The target was acylphosphatase from Trypanosomatidae: MSESLVQYRIFVSGHVQGVFYRKYTALEAAKLGVAGFVRNLPDGRVEISAEGTKDQVEALVKWCHTGPPKAKVESVDVEDCTGMTPQGDGADATATPPAKSFVVIR

The starting binder was a nanobody, numbered sequentially along its chain: DVQLVESGGGLVQAGGSLRLSCAASGFTFSDHSMYWGRQAPGKGREWVSGIYAYPGYTAYASSVKGRFTISRDNAKNTLYLQMNNLKPEDTALYYCVKVGRIRYYGGRKTYDPAYWGQGTQVTVSS

The predicted pose of the binder on its target:
Amino acid sequence: MSESLVQYRIFVSGHVQGVFYRKYTALEAAKLGVAGFVRNLPDGRVEISAEGTKDQVEALVKWCHTGPPKAKVESVDVEDCTGMTPQGDGADATATPPAKSFVVIR
Amino acid sequence: DVQLVESGGGLVQAGGSLRLSCAASGFTFSDHSMYWGRQAPGKGREWVSGIYAYPGYTAYASSVKGRFTISRDNAKNTLYLQMNNLKPEDTALYYCVKVGRIRYYGGRKTYDPAYWGQGTQVTVSS
């Protein structure tokens, strides 16, 4: 049975930067077949854009509650942004292709 | 109380332009992703364009890409949609939406629901 693709934006709060969260997220996403990106935010959170089937993306959300061994996750906020594809800033009308893999943004 | 108030709609000839605004209140605007949707007569709702809360990445439906530009002004709690080269098929009620969130904290699950405005009518004559 074919499932629709979903896109979630995941925000992870707690002691989550400086603990290899981005590296471990990319490894987990590759294992699950989830496309998107992960990056640190200036406010100390980690942001993840995750695209895949609902089952794949929810498995990544579940993993985010634990994170890497040294992380101490306090909360996970999830926005359902299905249909929103990262395309760069503002007025640029040129589409960035949908993510085909999962990347770390520095 | 969350409120989303759209404005800037109207009647315009094909090829023309309009700028829609959505004034937001009752929540921390800068912390939420927002999008514009529309509903044409006799059709279901259609997602048009979205903008992430941080750092402001944007996305567009293929039918409007290159013609519409979404933006936000966090200081004014306002979402915008600049619509250029309008076509009759763009005729619709346009509404802005605050994306909902599910927060998982301490083994609890809480909901910050999606909200949407009443909309502003855009009518494009041929």
């Amino acid at each position: 049975m074919s499932e629709s693709l979903v896109q979630y934006r995941i925000f992870v709060s707690g002691h989550v930067q400086g603990v290899f969260y981005r590296k471990y997220t990319a490894l987990e996403a590759a294992k699950l077949g989830v496309a998107g990106f992960v990056r640190n935010l200036p406010d100390g959170r980690v942001e993840i854009s995750a695209e895949g089937t609902k089952d794949q993306v929810e498995a990544l959300v579940k993993w985010c509650h634990t994170g890497p061994p040294k992380a101490k996750v306090e909360s996970v906020d999830v926005e359902d942004c299905t249909g929103m594809t990262p395309q760069g800033d503002g007025a640029d009308a040129t589409a960035t292709p949908p993510a085909k893999s999962f990347v770390v943004i520095r | 109380d969350v409120q989303l108030v759209e404005s800037g709609g109207g009647l315009v000839q094909a090829g023309g332009s309009l700028r829609l605004s959505c004034a937001a209140s009752g929540f921390t605007f800068s912390d939420h992703s927002m999008y514009w949707g529309r509903q044409a007569p006799g059709k279901g709702r259609e997602w048009v364009s979205g903008i992430y809360a941080y750092p402001g990445y944007t996305a567009y439906a293929s039918s409007v890409k290159g013609r519409f530009t979404i933006s936000r002004d966090n200081a004014k709690n306002t979402l915008y949609l600049q619509m250029n080269n309008l076509k009759p098929e763009d005729t619709a009620l346009y509404y802005c939406v605050k994306v909902g969130r599910i927060r998982y904290y301490g083994g609890r699950k809480t909901y910050d629901p999606a909200y949407w405005g009443q909309g502003t009518q855009v009518t494009v004559s041929s």

All structures and effects described here came from computational prediction, and none was confirmed by experiment.

## Trial 1: CDR1

The predicted outcome of Asp31Asn with Ser33His was a large loss of binding. In the parent, Asp31 formed a salt bridge with target Arg45, and Ser33 hydrogen-bonded to target Glu79. The variant could not be placed reliably, so lost charge and added bulk were only possible causes. The parent was kept.

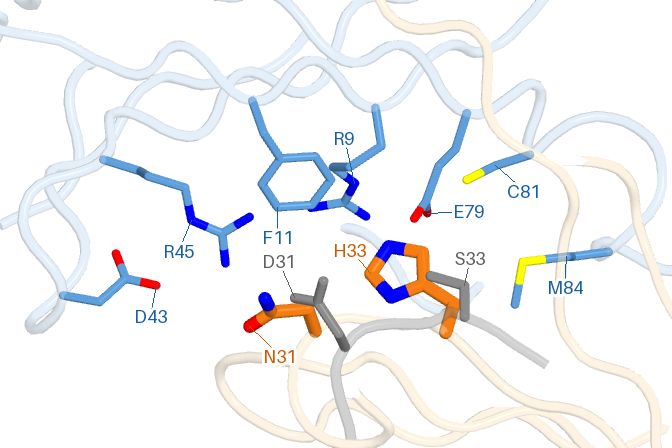
Ser33His and Asp31Asn near target Arg45 and Glu79, with old side chains gray, new ones orange and target residues blue. Only one of the repeated predictions is pictured each time, with dashes for its possible hydrogen bonds; the text follows the consensus of the predictions, so the two can differ.

## Trial 2: CDR2 and CDR3

Tyr54Trp with Ile102Leu was expected to weaken binding. Tyr54 had rested against target Leu41 and Pro42, whereas the larger tryptophan lay against target Phe37, Arg39 and Ile105, perhaps a poorer fit. Leu102 preserved the backbone hydrogen bond to target Val78. Neither mutation was retained.

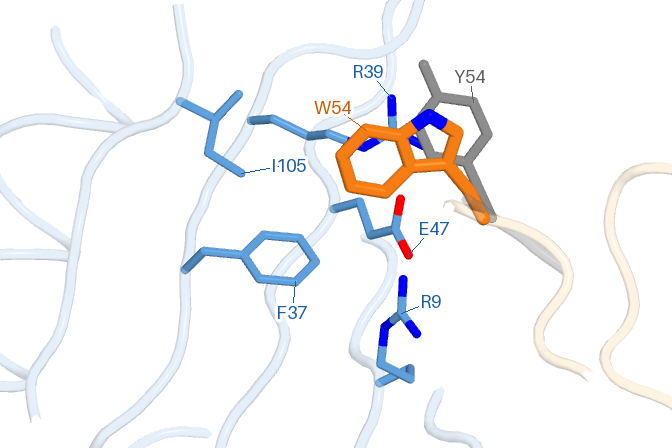
Tyr54Trp near target Phe37, Arg39 and Ile105, with the old binder superposed on the new pose.

## Trial 3: CDR2

The variant carrying Ile51His, Tyr54Asp and Thr58Ser was predicted to lose affinity. Asp54 traded nonpolar packing for a salt bridge with target Arg45, but approached the like charge of target Asp43. His51 made no lasting contact, Ser58 lost the backbone bond to target Gln87, and binder Arg101 lost its salt bridge to target Glu79. A new backbone bond from binder Gly100 to target Asp80 apparently did not compensate, and the parent stood.

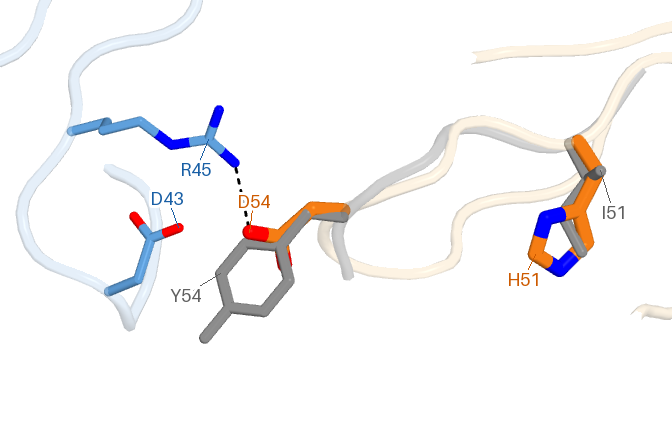
Tyr54Asp and Ile51His with target Asp43 and Arg45, the old binder overlaid on the new pose.

## Trial 4: CDR3

Under Ile102Val, Arg103Tyr and Tyr104Arg, modelled binding was severely impaired. This stretch had paired its backbone with the target strand at Val76 and Val78, while Arg103 bridged to target Asp77 and Tyr104 lay against both valines and target His65. No dependable complex emerged, although placing a charge on that largely nonpolar patch was a plausible cause. All three were discarded.

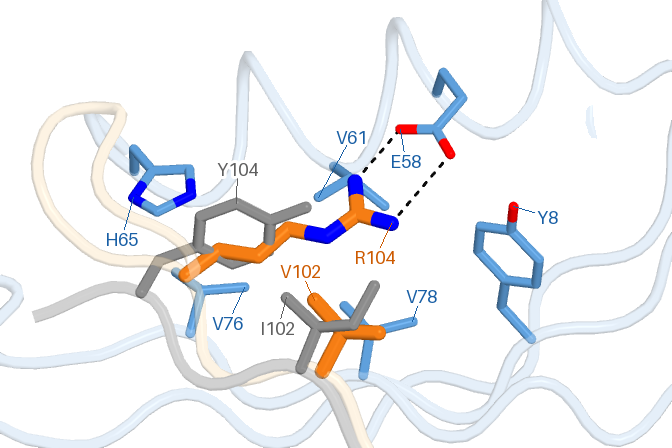
Tyr104Arg and Ile102Val beside target His65, Val76 and Val78.

## Trial 5: The CDR3 arginines

With Arg101Tyr and Arg103Lys, predicted affinity fell sharply. The binder's arginines had formed salt bridges with target Glu79 and Asp77, respectively. The variant's position on the target was too uncertain to show what replaced them, and the parent remained.

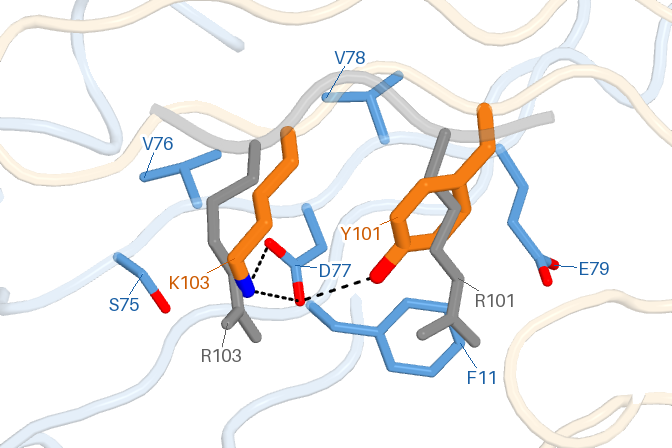
Arg101Tyr and Arg103Lys beside target Asp77 and Glu79.

## Trial 6: The start of CDR3

The computed effect of Gly100Leu, Arg101His and Arg103Lys was roughly neutral. His101 and Lys103 still touched target Glu79 and Asp77 without salt bridges, while Leu100 gained packing and a backbone hydrogen bond at target Asp80. Tolerance of lysine here cast suspicion on Tyr101 in the previous trial, though Leu100 might have masked a cost. The parent was unchanged.

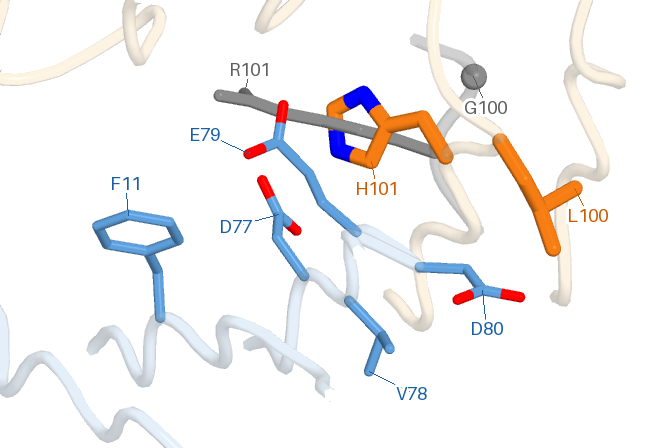
Arg101His and Gly100Leu along target Glu79 and Asp80.

## Trial 7: The CDR2 tyrosines

The predicted result of Tyr54Arg with Tyr57Ile was a loss of binding. Arg54 gave up the tyrosine's contacts and sat close to target Arg9 and Arg39, where like charges probably repelled. Position 57 exchanged a glancing contact with target Arg39 for one with target Thr96. The pair was dropped.

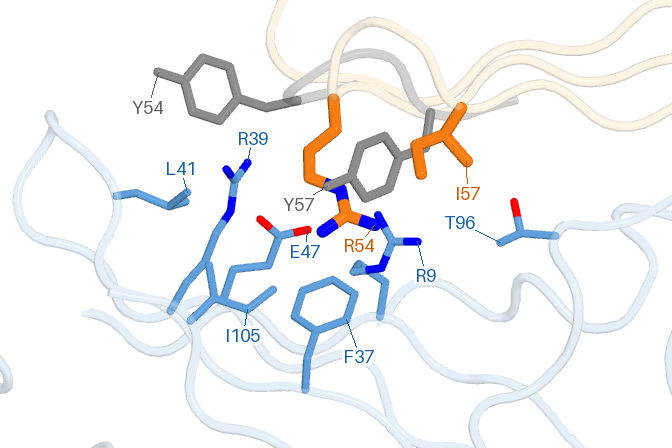
Tyr54Arg and Tyr57Ile near target Arg9, Arg39 and Thr96.

## Trial 8: CDR2 and CDR3

Tyr52Gln, Thr58Ser and Tyr104Val together were expected to leave binding about the same. Gln52 replaced the tyrosine's contacts with target Gln7, Arg9 and Met84 by a hydrogen bond to that arginine, and Ser58 lost its bond to target Gln87. Val104 kept contact with target His65 and the backbone bond to target Val76, suggesting that a ring was not essential there. The parent was retained.

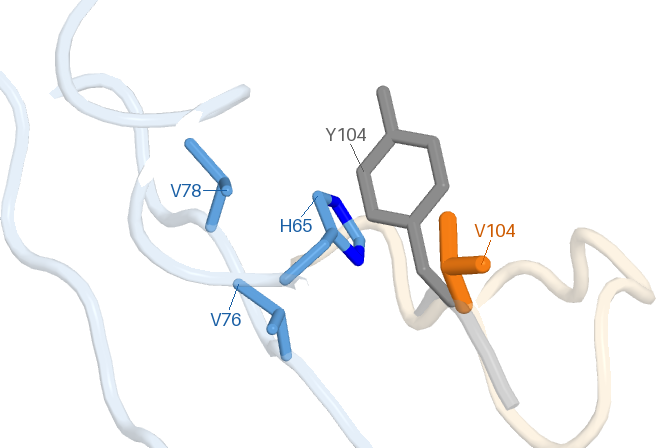
Tyr104Val beside target His65, Val76 and Val78.

## Trial 9: Position 101

The Arg101Val variant was predicted to keep about the parent's affinity. Valine only grazed target Val78 and Glu79, giving up the salt bridge but also removing a positive charge near target Arg45. These effects may have cancelled, and the mutation was not adopted.

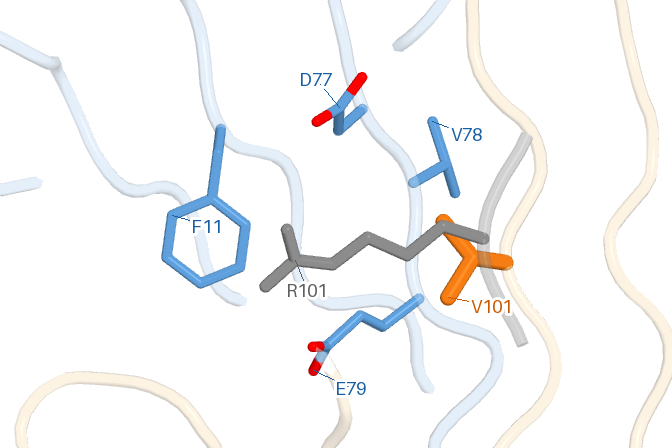
Arg101Val beside target Val78 and Glu79.

## Trial 10: CDR1 and CDR2

Modelled binding under Ser33Thr and Tyr57Asp was improved. Threonine kept serine's hydrogen bond to target Glu79, added a backbone-mediated one, and reached target Cys81 and Met84, presumably helped by its extra methyl group. Asp57 replaced a marginal contact with a salt bridge to target Arg9. Either could have contributed, and this variant became the parent.

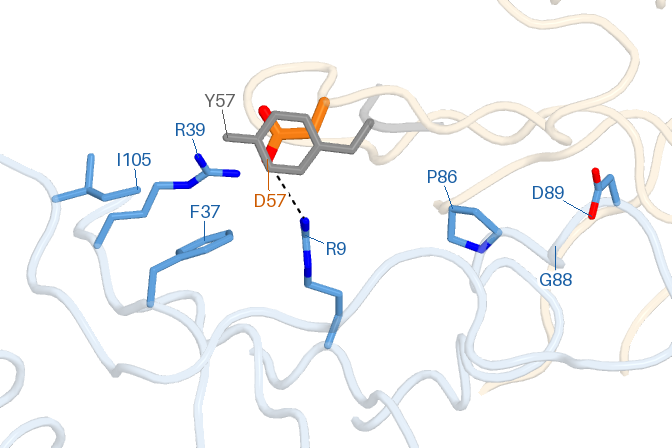
Tyr57Asp near target Arg9 and Arg39.

## Trial 11: CDR2 and CDR3

With Pro55Thr, Gly100Ala and Ile102Thr, predicted affinity rose. Ala100 gained a backbone hydrogen bond to target Asp80, extending the strand pairing that Thr102 maintained at target Val78. Thr55 touched target Arg39 more lightly than proline had, and binder Asp57 switched from target Arg9 to Arg39. Binder Tyr54 settled against target Arg45, which lost its salt bridge to binder Asp31. The credit could not be divided, and all three were carried forward.

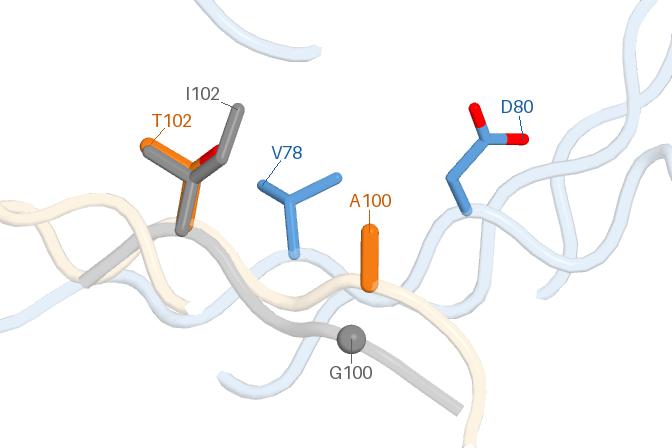
Ile102Thr and Gly100Ala along target Val78 and Asp80.

## Trial 12: Position 99

The computed effect of Val99Ser was unfavorable. Serine stayed against target Glu79 and added a hydrogen bond to it, and further polar contacts appeared elsewhere, while binder Tyr54 lost its packing with target Arg45. The contacts did not clearly explain the decline, though valine's nonpolar bulk may have suited the site better. Val99 was kept.

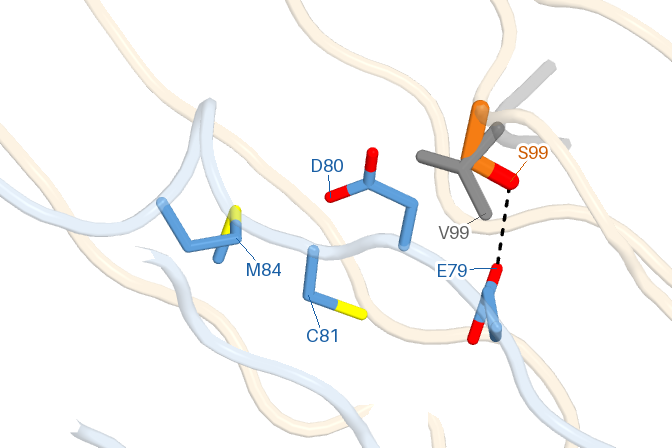
Val99Ser beside target Glu79 and Asp80.

## Trial 13: Position 103

The predicted outcome of Arg103Tyr was essentially no change in binding. Tyrosine still lay against target Asp77 without the salt bridge, implying that the charge was dispensable here and that this mutation was unlikely to explain trial 4 alone. The parent kept its arginine.

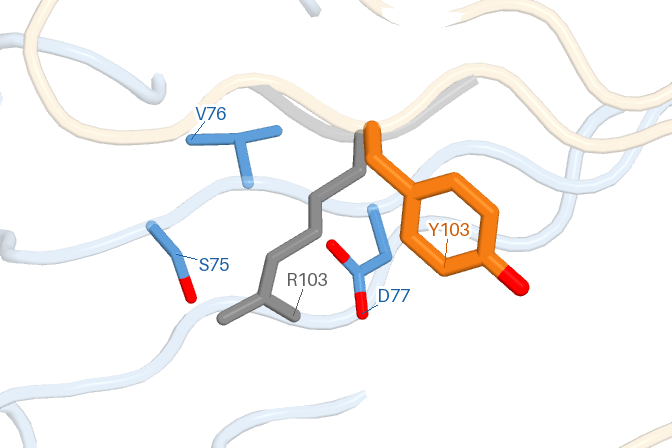
Arg103Tyr beside target Ser75, Val76 and Asp77.

## Trial 14: Position 112

Asp112Ser was expected to strengthen binding. Neither residue at this CDR3 position made persistent contact with the target, but binder Arg101 gained packing and a salt bridge with target Asp77, despite also nearing target Arg45. Removing a negative charge may have freed the arginine or eased approach to the acidic strand. This variant became the parent.

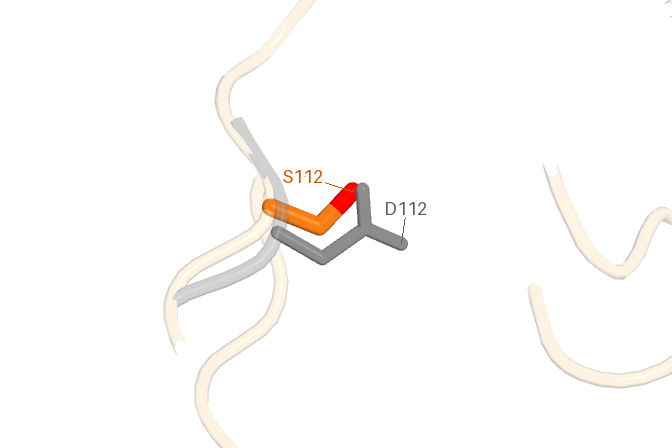
Asp112Ser, with no target residue close enough to be drawn.

## Trial 15: Position 33

The Thr33Lys variant was predicted to lose much of its affinity. Threonine's hydrogen bonds to target Glu79 and packing with target Met84 vanished, and lysine lay near the like charge of target Arg9. The binder shifted, loosening the contacts of its Tyr35, Tyr52 and Tyr54. As with histidine in trial 1, the site seemed to accommodate a larger residue poorly. Thr33 stayed.

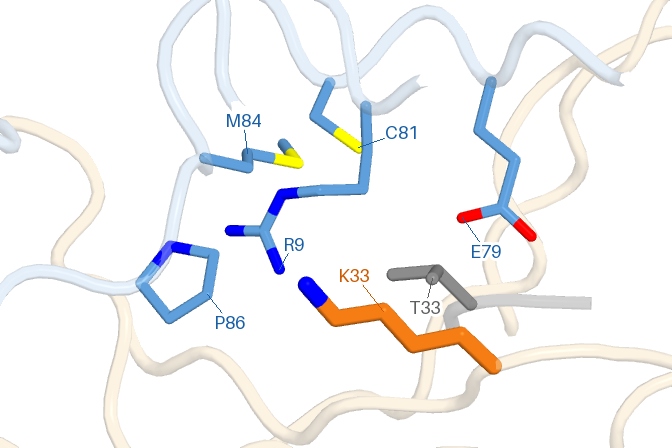
Thr33Lys among target Arg9, Glu79 and Met84.

## Trial 16: Position 104

Modelled binding under Tyr104Phe was largely preserved. Phenylalanine lost contact with target Val78 but kept the packing against target His65 and Val76, along with the backbone bond. The hydroxyl therefore appeared to add little, and the parent stood.

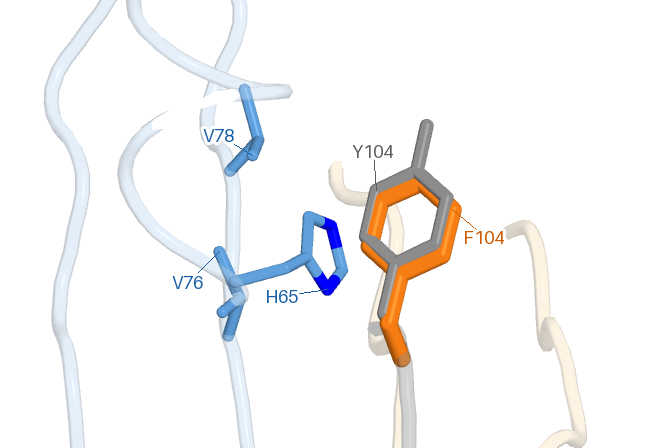
Tyr104Phe against target His65, Val76 and Val78.

## Trial 17: CDR2

With Gly50His, Thr55Val and Asp57Tyr, predicted affinity fell. Tyr57 replaced the salt bridge to target Arg39 with packing on target Arg39, Leu41 and Pro42. Val55 met target Pro42 and Asp43, and His50 only brushed target Arg9. The binder moved, pulling its Thr33 and Tyr35 from target Met84 and Gly83. The new contacts apparently did not repay these losses, and the parent remained.

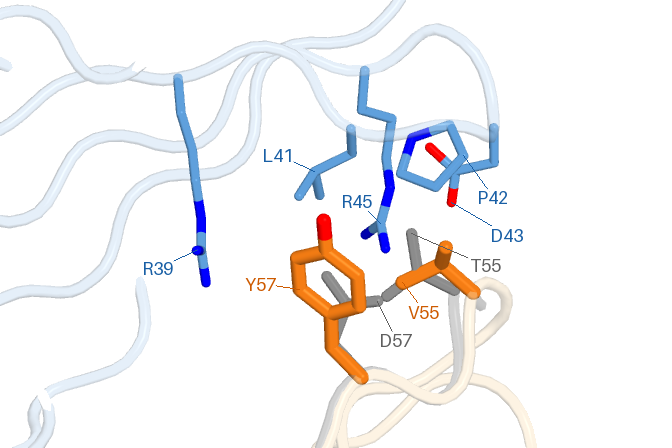
Thr55Val and Asp57Tyr near target Arg39, Leu41, Pro42 and Asp43, with the old binder superposed on the new pose.

## Trial 18: All three loops

The computed effect of Asp31Leu, Tyr52Ala and Tyr104Trp was strongly unfavorable. Position 31 remained peripheral, and Trp104 kept the tyrosine's contacts while reaching target Val61. Ala52 lost the packing against target Arg9 and Met84, the most visible damage. Since glutamine had been tolerated there in trial 8, alanine may simply have been too small, though its effect was not isolated. None was retained.

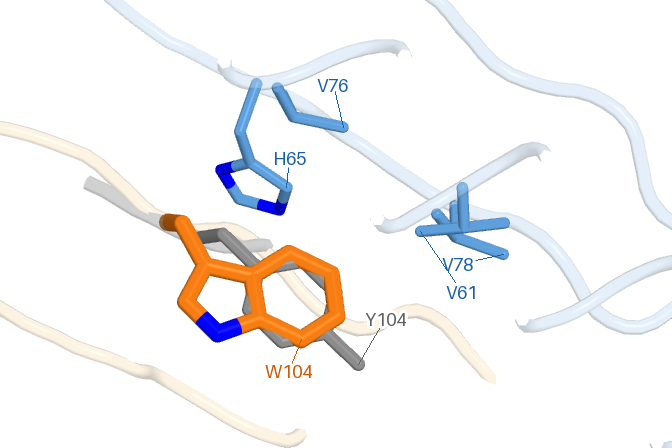
Tyr104Trp among target Val61, His65, Val76 and Val78.

## Trial 19: All three loops

The predicted result of Asp31Gly, Tyr54Lys and Tyr105Trp was a loss of binding. Gly31 remained marginal, while Lys54 lost contact with target Phe11 and put a positive charge beside target Arg45, a likely penalty. Trp105 kept contact with target Ser75 but not Glu74, and binder Arg101 and Arg103 lost their respective bridges to target Glu79 and Asp77. The parent was kept.

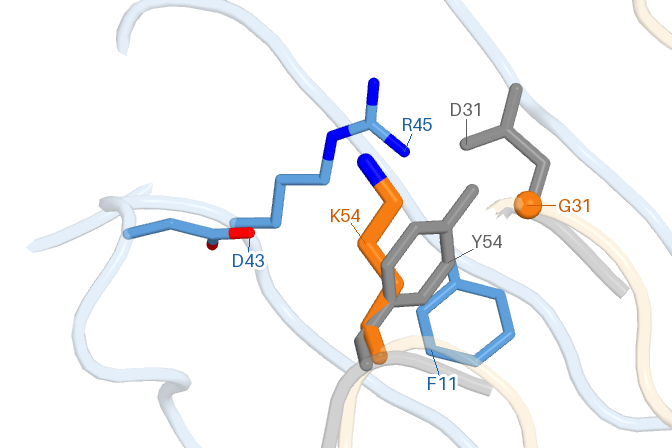
Tyr54Lys and Asp31Gly near target Phe11, Asp43 and Arg45.

## What the predictions favored

The best design came from trial 14 and carried Ser33Thr, Pro55Thr, Tyr57Asp, Gly100Ala, Ile102Thr and Asp112Ser. It had a confidently modelled interface and was predicted to bind far better than the start.

Its sequence was: DVQLVESGGGLVQAGGSLRLSCAASGFTFSDHTMYWGRQAPGKGREWVSGIYAYTGDTAYASSVKGRFTISRDNAKNTLYLQMNNLKPEDTALYYCVKVARTRYYGGRKTYSPAYWGQGTQVTVSS

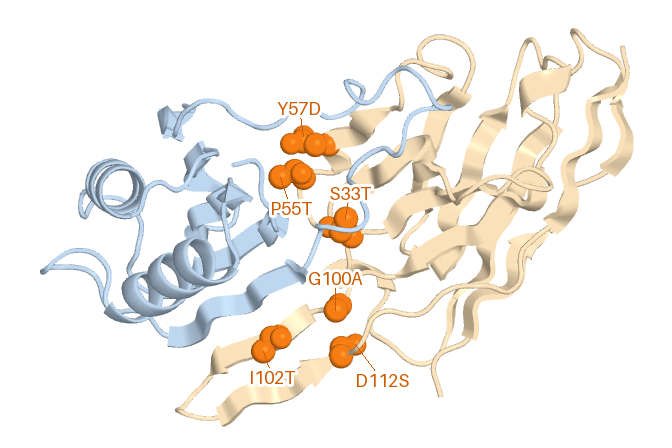
The final complex, with the target pale blue, the binder pale orange and side chains that differ from the start as orange spheres.

The predictions favored a CDR3 whose backbone paired at positions 100, 102 and 104 with target Asp80, Val78 and Val76. Tyrosine or phenylalanine at binder position 104 suited the patch around target His65, and valine at 99 was preferred to serine. Binder Arg101 and Arg103 complemented the acidic strand, although each could be replaced singly at little predicted cost. Serine outperformed aspartate at binder position 112, apparently indirectly.

Elsewhere, the favored binder had a small hydroxyl-bearing residue at 33 for target Glu79, with its Tyr35, Trp47 and Tyr52 gathered around target Met84. It also placed an acidic residue at 57 toward target Arg9 and Arg39, and kept tyrosine at 54 against target Phe11 and Arg45. Every replacement of that tyrosine fared worse, though always alongside other mutations. The clearest thing to avoid was a long, positive side chain at binder position 33. Evidence from combined mutations also argued against charge at 54, alanine at 52, tyrosine at 101 and arginine at 104.